The target is a GNAT family N-acetyltransferase from Actinomycetes.

Target sequence (residues cited without a prefix): MSLPDLPATFRQPEPSDRPWWWRLVDVLGVEVAVSAEYADQRFASQGDAESWVGEVWRELADQGVDSVTLFEHDREVYGPMSLRA

Starting antibody Fv (heavy chain H: and light chain L:, each numbered sequentially): VH: QVQLVESGGGVVRPGRSLRLSCAASGFTISSYNMNWVRQAPGKGLEWVAYISFILIFIYYRDSVKGRFTISRDDSKNTLYLQMNSLRTEDTAVYYCARQGIKSYSGDHYDAGLDVWGLGTTVTVSS VL: DIVMTQSPLSLSVTPGEPASISCRSSQSVQDGDGINHLDWYLQKPGHSPQLLIYLGSNRYSGVPDRFSGSGSGTEYTLKISRVEAEDVGVYYCMQNLKTPYTFGQGTKLEIK

This is the structural model for those sequences.
């Protein structure tokens, strides 16, 4: 019996805690398999998702990503947005 | 002193266009996300549009999509709202507003609309 | 869209007495890291809105400590511990978890 090991408000992270993600596609609209560092990124808020892509867009473009589309769960929120400035 | 000043409002007939300007002083808009918020006479606040600073993320409320265009000219430290195909329901005072930033250990969080302009009035009537 | 519902819509308060304004959202405005994306604004008569509280409970610079924000998820409260004459105006909550950002209807605070 070890109830003190977990506080009453603690819970494990769930996929629903990070519903925001980017679909990464090439010039043909085909999803790009990026390196592990950038793959499968999930975010807690819309602002976090936007900040991430603003930080790493050049690395994504170098790996063949032409445009990005923002999702919340399965809902398309924004895009496609071109990474070609 | 941090300040936002809107201009370009006026009285126009439906279907016409206006361009609003928001001149910033005391800070550079190139470091901030910026918003337009409007308030119809006797009504509450209504968010209109947003433009980010890192990449150009642009969002609109649905009722203005395709008609309004938010933009910024960092060299003039000025935010714009181009309003086309104006309707009577667009009648309002238009405010520009800066999105504030809160830092925690190198992370940045949006900290609300911390600087507001005085507003400029747009009246669309037949 | 996230609908923000304020109550009461009008409030008449004797100076020196407390006031409490609630804001309910149609879905949670707390993110998965526990950050509450909820602001409070005051619009004094004839003036532009001004930020009071951001991220649920943080007082903006220069805001008196008689103002406090609390809540999480879908339920948020702005409290004024002792209302002063300068607090007259319309109070709005706003969510900025996701676009479109949405305001509550406003709560008009008056002095009795």
């Amino acid at each position: 019996m070890s109830l003190p090991d977990l506080p009453a408000t603690f819970r494990q992270p769930e996929p629903s805690d990070r519903p925001w993600w980017w679909r990464l596609v090439d010039v043909l609209g085909v999803e790009v398999a990026v390196s592990a560092e950038y793959a499968d990124q999930r975010f807690a808020s819309q602002g976090d998702a936007e900040s991430w892509v603003g930080e790493v867009w050049r690395e994504l473009a170098d790996q063949g990503v032409d445009s990005v589309t923002l999702f919340e769960h399965d809902r398309e929120v924004y895009g496609p947005m071109s990474l070609r400035a | 002193q941090v300040q936002l000043v809107e201009s370009g409002g006026g009285v126009v007939r439906p279907g016409r266009s206006l361009r609003l300007s928001c001149a910033a002083s005391g800070f550079t808009i190139s470091s901030y996300n910026m918003n337009w918020v409007r308030q119809a006479p006797g009504k509450g606040l209504e968010w209109v549009a947003y433009i980010s600073f890192i990449l150009i993320f642009i969002y609109y409320r649905d009722s203005v999509k395709g008609r309004f265009t938010i933009s910024r000219d960092d060299s003039k430290n000025t935010l714009y709202l181009q309003m086309n195909s104006l309707r009577t329901e667009d009648t309002a005072v238009y405010y520009c507003a800066r999105q504030g930033i809160k830092s925690y250990s190198g992370d940045h969080y949006d900290a609300g609309l911390d600087v507001w302009g005085l507003g400029t009035t747009v009246t669309v009537s037949s | 869209d996230i609908v923000m519902t304020q109550s009461p819509l009008s409030l008449s308060v004797t100076p020196g007495e407390p006031a409490s304004i609630s804001c309910r959202s149609s879905q949670s405005v707390q993110d998965g890291d526990g950050i509450n994306h909820l602001d409070w604004y005051l619009q004094k008569p004839g003036h532009s809105p001004q930020l009071l509280i951001y991220l649920g409970s943080n007082r903006y610079s220069g805001v008196p400590d008689r103002f406090s924000g609390s809540g999480s998820g879908t339920e948020y409260t702005l409290k004024i511990s002792r209302v002063e004459a300068e607090d007259v105006g319309v109070y709005y909550c706003m969510q900025n978890l996701k676009t479109p950002y949405t305001f509550g209807q406003g709560t008009k605070l008056e002095i009795k």

Every structure and outcome described here comes from computation, not from measurement.

## Candidate 1

What do H:Phe57Met and H:Asp110Pro do to the starting design? In CDR-H2, H:Phe57 rests against target Trp22, Glu50, Val53, Tyr78 and Met81, while H:Asp110 in CDR-H3 has no lasting contact.

Prediction: The pair is predicted to be beneficial and becomes the running best. H:Met57 keeps the same partners and H:Pro110 meets Gly47. Elsewhere, H:Tyr50 gains a hydrogen bond to Glu50, H:Leu55 reaches Met81, and L:Thr99 settles against Gln46. Flexible methionine may fit the largely hydrophobic patch better, and losing an aspartate may suit the acidic target helix.

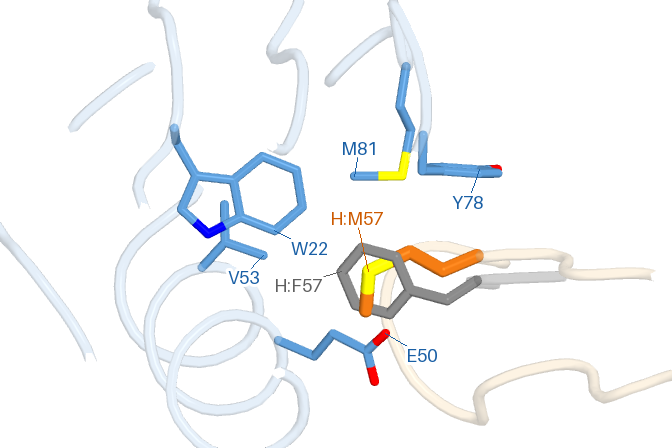
H:Phe57Met with target Trp22, Glu50, Val53, Tyr78 and Met81 (old side chain gray, new orange, target blue). The close-ups each come from a single predicted structure, whose polar contacts are dashed; the text counts only contacts that most of the models share.

## Candidate 2

How do L:Asp31Ile and L:Thr99Tyr fare? L:Asp31 in CDR-L1 touches Ala44 near the like-charged Asp48, and L:Thr99 in CDR-L3 hydrogen-bonds to Gln46 through backbone and side chain.

Prediction: This candidate is predicted to bind far more weakly than the running best and is dropped. It cannot be placed reliably on the target, so its contacts are unknown. Tyrosine may be too long to reproduce threonine's bond.

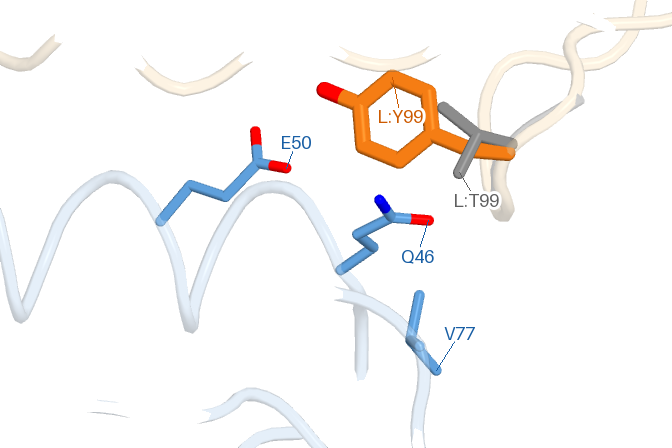
L:Thr99Tyr overlaid on the earlier pose, with target Gln46, Glu50 and Val77.

## Candidate 3

What about H:Met57Arg with L:Thr99Gln? The methionine lies in the patch around Trp22, and the threonine holds Gln46.

Prediction: The changes are predicted to be strongly deleterious, and neither is kept. No dependable binding arrangement emerges. Burying a charge among hydrophobic residues is probably costly, and glutamine may overshoot Gln46.

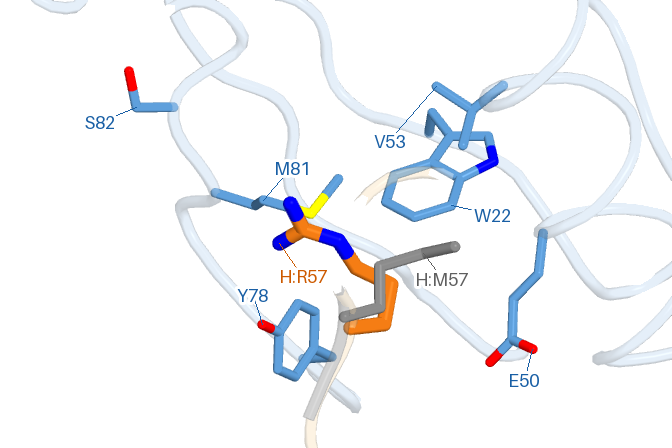
H:Met57Arg overlaid on the earlier pose, with target Trp22, Glu50, Tyr78 and Met81.

## Candidate 4

What follows from H:Tyr50Lys and H:Met57Lys in CDR-H2? H:Tyr50 hydrogen-bonds to target Glu50, which also borders the methionine's patch.

Prediction: Binding is predicted to be much weaker, so the running best stands. The modelled complex is uncertain. Attraction to Glu50 may not repay the loss of tyrosine's bond and methionine's nonpolar packing.

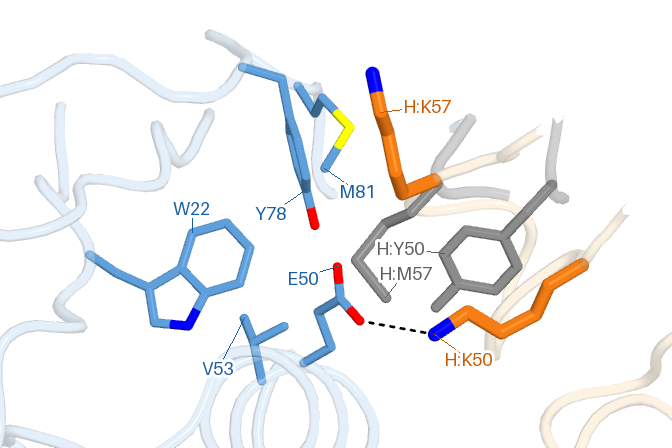
H:Met57Lys and H:Tyr50Lys with target Trp22, Glu50, Val53, Tyr78 and Met81.

## Candidate 5

What happens with H:Met57Phe and L:Thr99Leu? One restores the original ring beside Trp22 and Tyr78, and the other replaces Gln46's hydrogen-bonding partner.

Prediction: The pair is predicted to be highly deleterious and is set aside. Its position on the target is unresolved. Since the starting design accommodates phenylalanine, suspicion falls on leucine, which lacks threonine's hydroxyl.

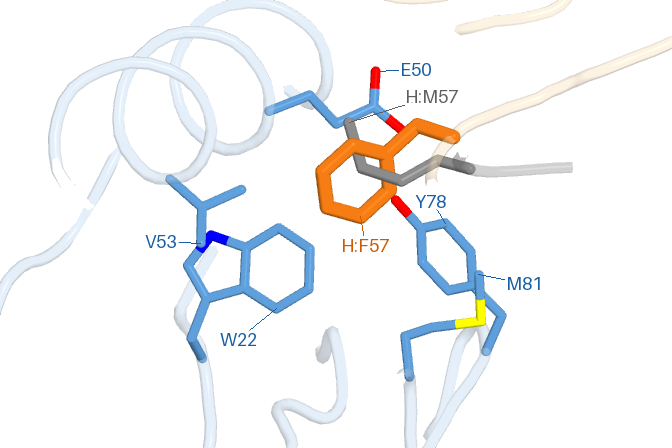
H:Met57Phe with target Trp22, Glu50, Val53, Tyr78 and Met81.

## Candidate 6

How does the design respond to H:Leu55Thr and L:Gly32Lys? H:Leu55 in CDR-H2 covers Val53, Gly54, Trp57 and Met81, while L:Gly32 in CDR-L1 only grazes Asp17 and Ala44.

Prediction: It is predicted to bind much more weakly, and both changes are discarded. No trustworthy pose results. Small, polar threonine may leave hydrophobic surface uncovered, or the light-chain loop may need glycine's flexibility.

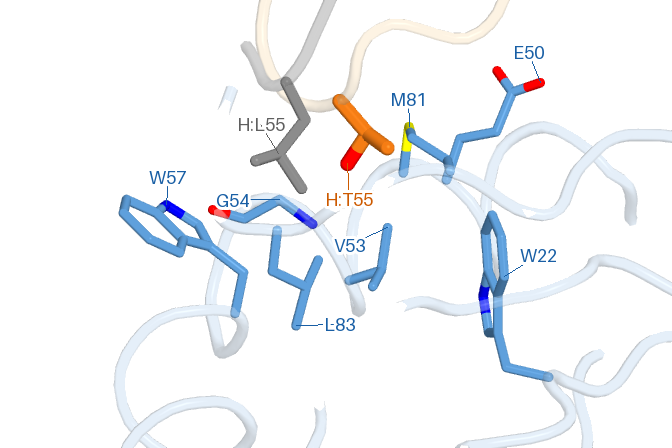
H:Leu55Thr overlaid on the earlier pose, with target Val53, Gly54, Trp57 and Met81.

## Candidate 7

What is the effect of H:His108Tyr and L:His37Tyr? H:His108 in CDR-H3 makes a backbone hydrogen bond to Ser51, and L:His37 in CDR-L1 brushes Ser45.

Prediction: The effect is predicted to be strongly deleterious, leaving the running best unchanged. The larger rings might disturb their loops, but there is no reliable structure to show it.

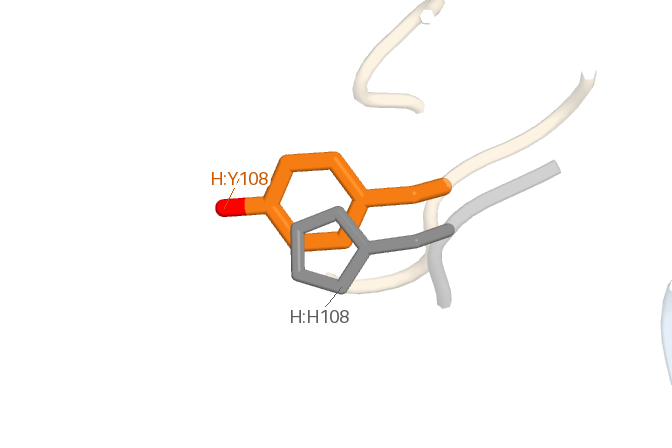
H:His108Tyr overlaid on the earlier pose, with no target residue close enough to draw.

## Candidate 8

What do H:Phe53Arg and H:Tyr109Leu bring? H:Phe53 in CDR-H2 has no consistent partner, and H:Tyr109 in CDR-H3 leans on Asp48.

Prediction: This candidate is predicted to bind more tightly and becomes the running best. H:Leu109 still meets Asp48 and H:Arg53 makes no stable contact, so the contacts do not explain the gain. Longer-range attraction to the acidic helix is one possibility.

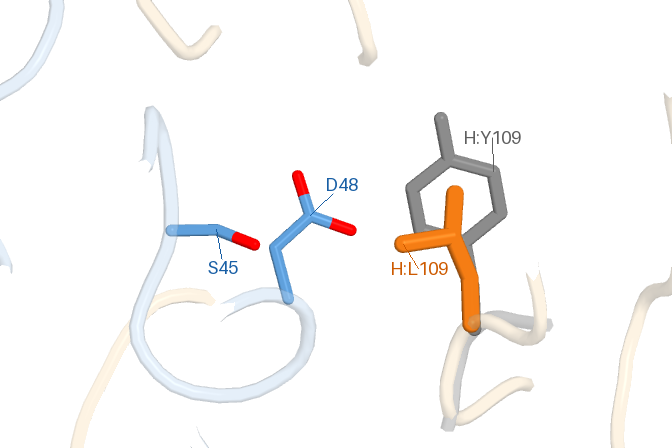
H:Tyr109Leu with target Ser45 and Asp48.

## Candidate 9

How do H:Ile58Leu and L:Thr99Pro compare? H:Ile58 in CDR-H2 forms a backbone hydrogen bond to Tyr78 on a target strand, and L:Thr99 bonds to Gln46.

Prediction: Together they are predicted to be severely deleterious and are rejected. No convincing complex is modelled. Proline has neither a hydroxyl nor a backbone NH, making it the likelier cause.

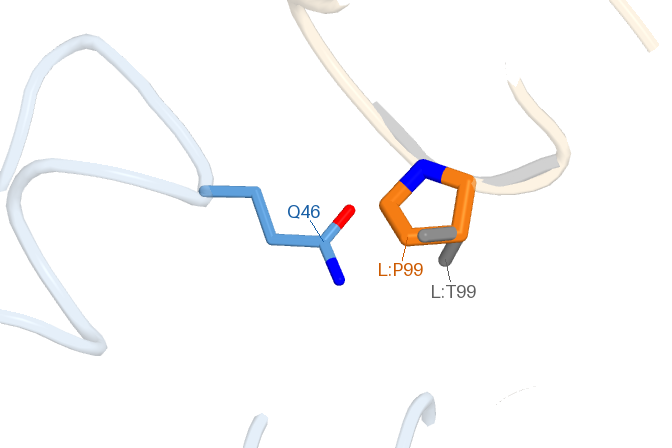
L:Thr99Pro overlaid on the earlier pose, with target Gln46.

## Candidate 10

What comes of L:Gln30Glu, L:Asp31Ser and L:Lys98Gln? In CDR-L1, L:Gln30 has no regular contact and L:Asp31 touches Ala44. L:Lys98 in CDR-L3 lies against Trp20 and Gln46 and forms a salt bridge with Glu72, close to the like-charged Arg75.

Prediction: The candidate is predicted to bind far more weakly and is not kept. Its pose is uncertain. Losing the salt bridge may outweigh any relief from Arg75, though the three effects cannot be separated.

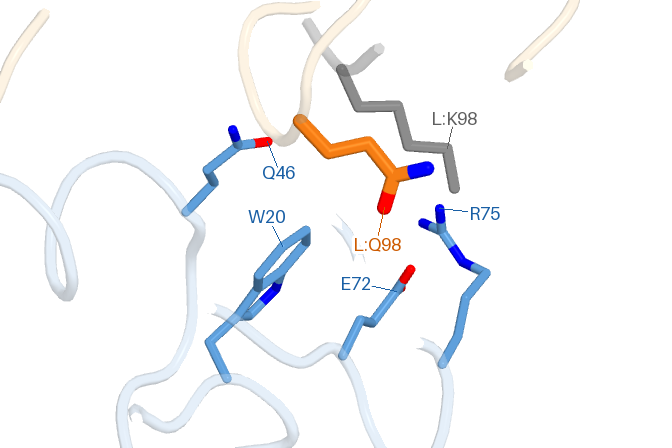
L:Lys98Gln with target Trp20, Gln46, Glu72 and Arg75.

## Candidate 11

What about H:Met57Ile and L:Gly32Asn? The methionine occupies the Trp22 patch, and the glycine skims Asp17 and Ala44.

Prediction: The pair is predicted to be strongly deleterious, and the running best holds. The binder finds no well-defined placement. Branched isoleucine may fit poorly despite being hydrophobic, or replacing glycine may strain CDR-L1.

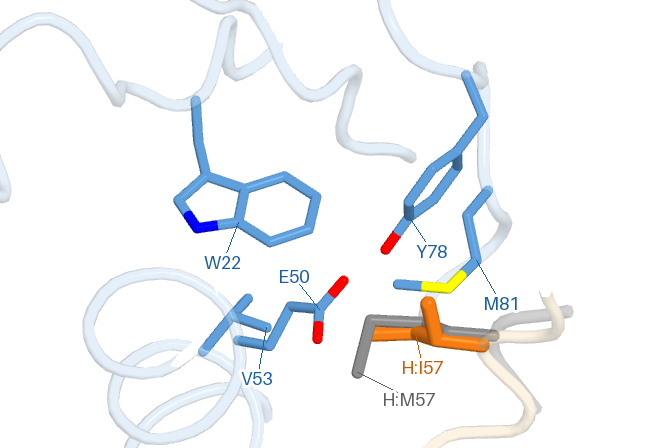
H:Met57Ile with target Trp22, Glu50, Val53, Tyr78 and Met81.

## Candidate 12

How do H:Ile56Gly, H:Ile58Arg and L:His37Tyr fare? Both CDR-H2 isoleucines make backbone hydrogen bonds to Tyr78, while the histidine lightly touches Ser45.

Prediction: This design is predicted to bind much more weakly and is dropped. Its contacts cannot be assigned. It shares L:His37Tyr with candidate 7, which suggests a cause without isolating it.

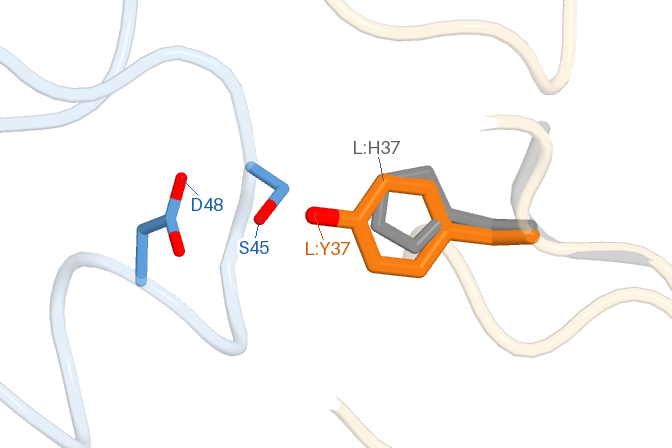
L:His37Tyr overlaid on the earlier pose, with target Ser45 and Asp48.

## Candidate 13

What results from H:Met34Ile, H:Met57Phe and L:Gly32Ser? H:Met34 in CDR-H1 has no persistent contact, H:Met57 sits in the Trp22 patch, and L:Gly32 just reaches Asp17 and Ala44.

Prediction: The set is predicted to be deleterious and is not carried forward. H:Phe57 keeps methionine's partners, L:Ser32 hydrogen-bonds to the Asp17 backbone, and H:Leu55 gains contact with Gly54. These contacts do not account for the decline.

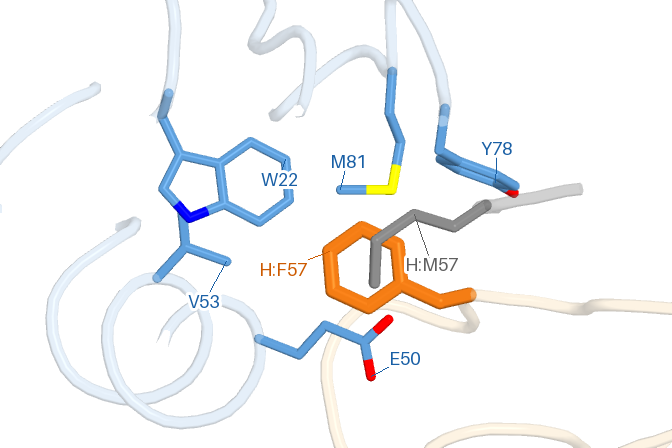
H:Met57Phe with target Trp22, Glu50, Val53, Tyr78 and Met81.

## Candidate 14

What do H:Ile58Arg and H:Asp107Arg do? H:Ile58 bonds to Tyr78 through its backbone, and H:Asp107 in CDR-H3 has no steady partner.

Prediction: They are predicted to be beneficial, and both join the running best. H:Arg58 preserves the backbone bond, while H:Arg107 touches Phe43 and forms a salt bridge with Asp48. H:Ile56 loses its bond to Tyr78, and H:Met57 its contact with Val53. Better charge complementarity plausibly outweighs those losses.

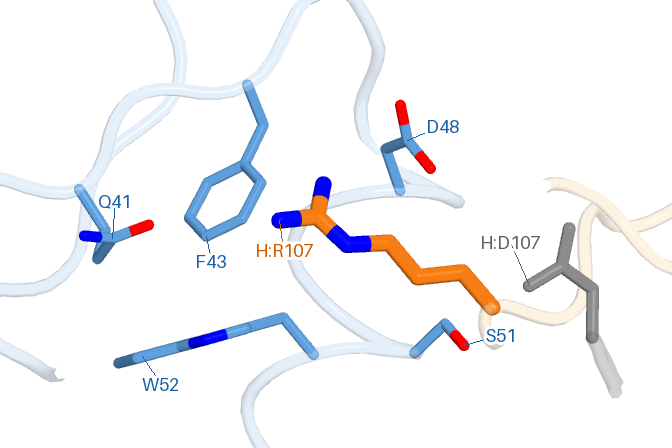
H:Asp107Arg with target Gln41, Phe43, Asp48, Ser51 and Trp52.

## Candidate 15

What happens with H:Ile54Val, H:Ile56Gly and H:Ser105Arg? In CDR-H2, H:Ile54 rests on target Gly54 and H:Ile56 now only grazes Tyr78. H:Ser105 in CDR-H3 has no lasting contact.

Prediction: The candidate is predicted to bind more tightly and takes over as the running best. H:Val54 stays on Gly54, H:Gly56 brushes Tyr78 and Met81, and H:Arg105 finds no fixed partner. New hydrogen bonds link H:Arg53 to Ser51 and H:His108 to Glu55, while H:Arg107 leaves Phe43. Smaller side chains may let the loops settle against the helix, perhaps helped by the added positive charge.

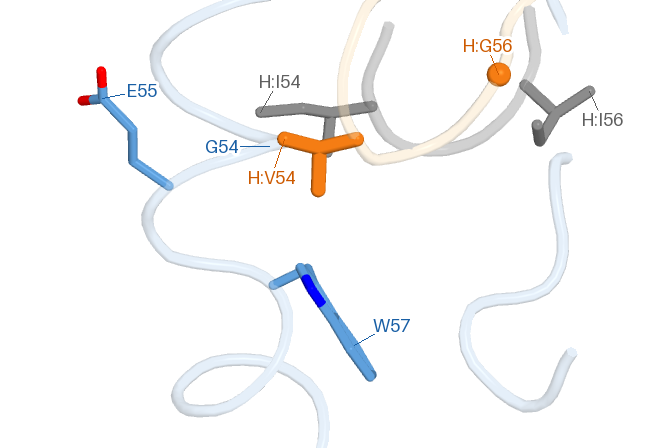
H:Ile54Val and H:Ile56Gly with target Gly54, Glu55 and Trp57.

## Candidate 16

How do H:Arg53Gly, H:Arg58Lys and L:His37Tyr compare? H:Arg53 now bonds to Ser51 and forms a salt bridge with Glu55, H:Arg58 holds Tyr78 through its backbone, and L:His37 lies against Ser45.

Prediction: The combination is predicted to be strongly deleterious and is discarded. H:Lys58 keeps the backbone bond and L:Tyr37 adds a hydrogen bond to Ser45, but H:Gly53 loses both partners. H:Leu109 also leaves Asp48, and L:Asp33 leaves Ala44. Removing H:Arg53 is a likely cost, and L:Tyr37 may displace its neighbours.

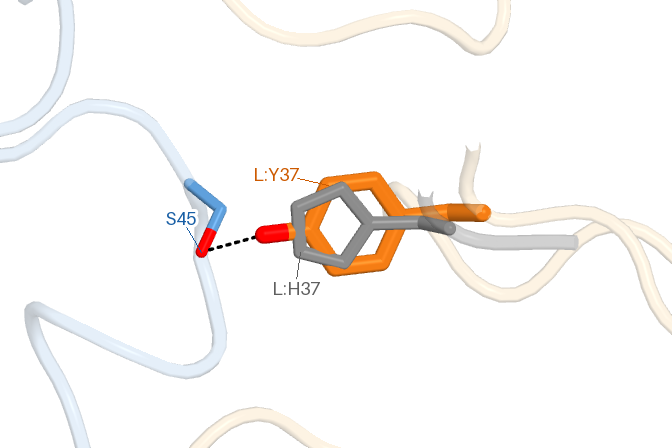
L:His37Tyr with target Ser45.

## The overall best

Candidate 15 is the overall best and is predicted to bind far more tightly than the start. It carries H:Phe53Arg, H:Ile54Val, H:Ile56Gly, H:Phe57Met, H:Ile58Arg, H:Ser105Arg, H:Asp107Arg, H:Tyr109Leu and H:Asp110Pro.

Final sequence: VH: QVQLVESGGGVVRPGRSLRLSCAASGFTISSYNMNWVRQAPGKGLEWVAYISRVLGMRYYRDSVKGRFTISRDDSKNTLYLQMNSLRTEDTAVYYCARQGIKSYRGRHLPAGLDVWGLGTTVTVSS VL: DIVMTQSPLSLSVTPGEPASISCRSSQSVQDGDGINHLDWYLQKPGHSPQLLIYLGSNRYSGVPDRFSGSGSGTEYTLKISRVEAEDVGVYYCMQNLKTPYTFGQGTKLEIK

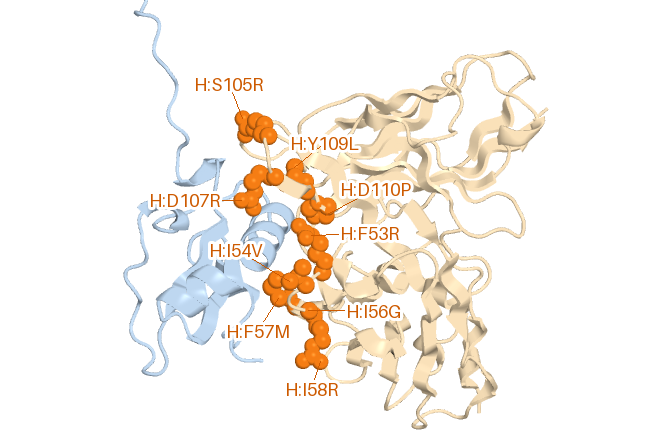
The final complex, with the target pale blue, the binder pale orange and side chains that differ from the start as orange spheres.

## What this target wants

Along the acidic helix, the predictions favor positive charge and hydrogen-bond donors: H:Arg107 at Asp48, H:Arg53 and H:His108 at Ser51 and Glu55, and H:Tyr50 and H:Tyr59 at Glu50. Over the hydrophobic surface of Trp22, Val53, Trp57, Tyr78 and Met81, they favor nonpolar H:Leu55 and H:Met57. Small residues suit H:54 and H:56, while H:58 holds Tyr78 through its backbone and accepts more than one side chain.

In the light chain, they favor the starting residues, notably small, polar L:Thr99 at Gln46 and the salt bridges from L:Lys98 to Glu72 and L:Asp33 to Arg18.

The predictions disfavor candidates that put a positive charge at H:57, shrink H:Leu55, or replace H:Arg53, L:Gly32, L:His37, L:Lys98 or L:Thr99. Because every candidate combines changes, each single-position preference remains an inference.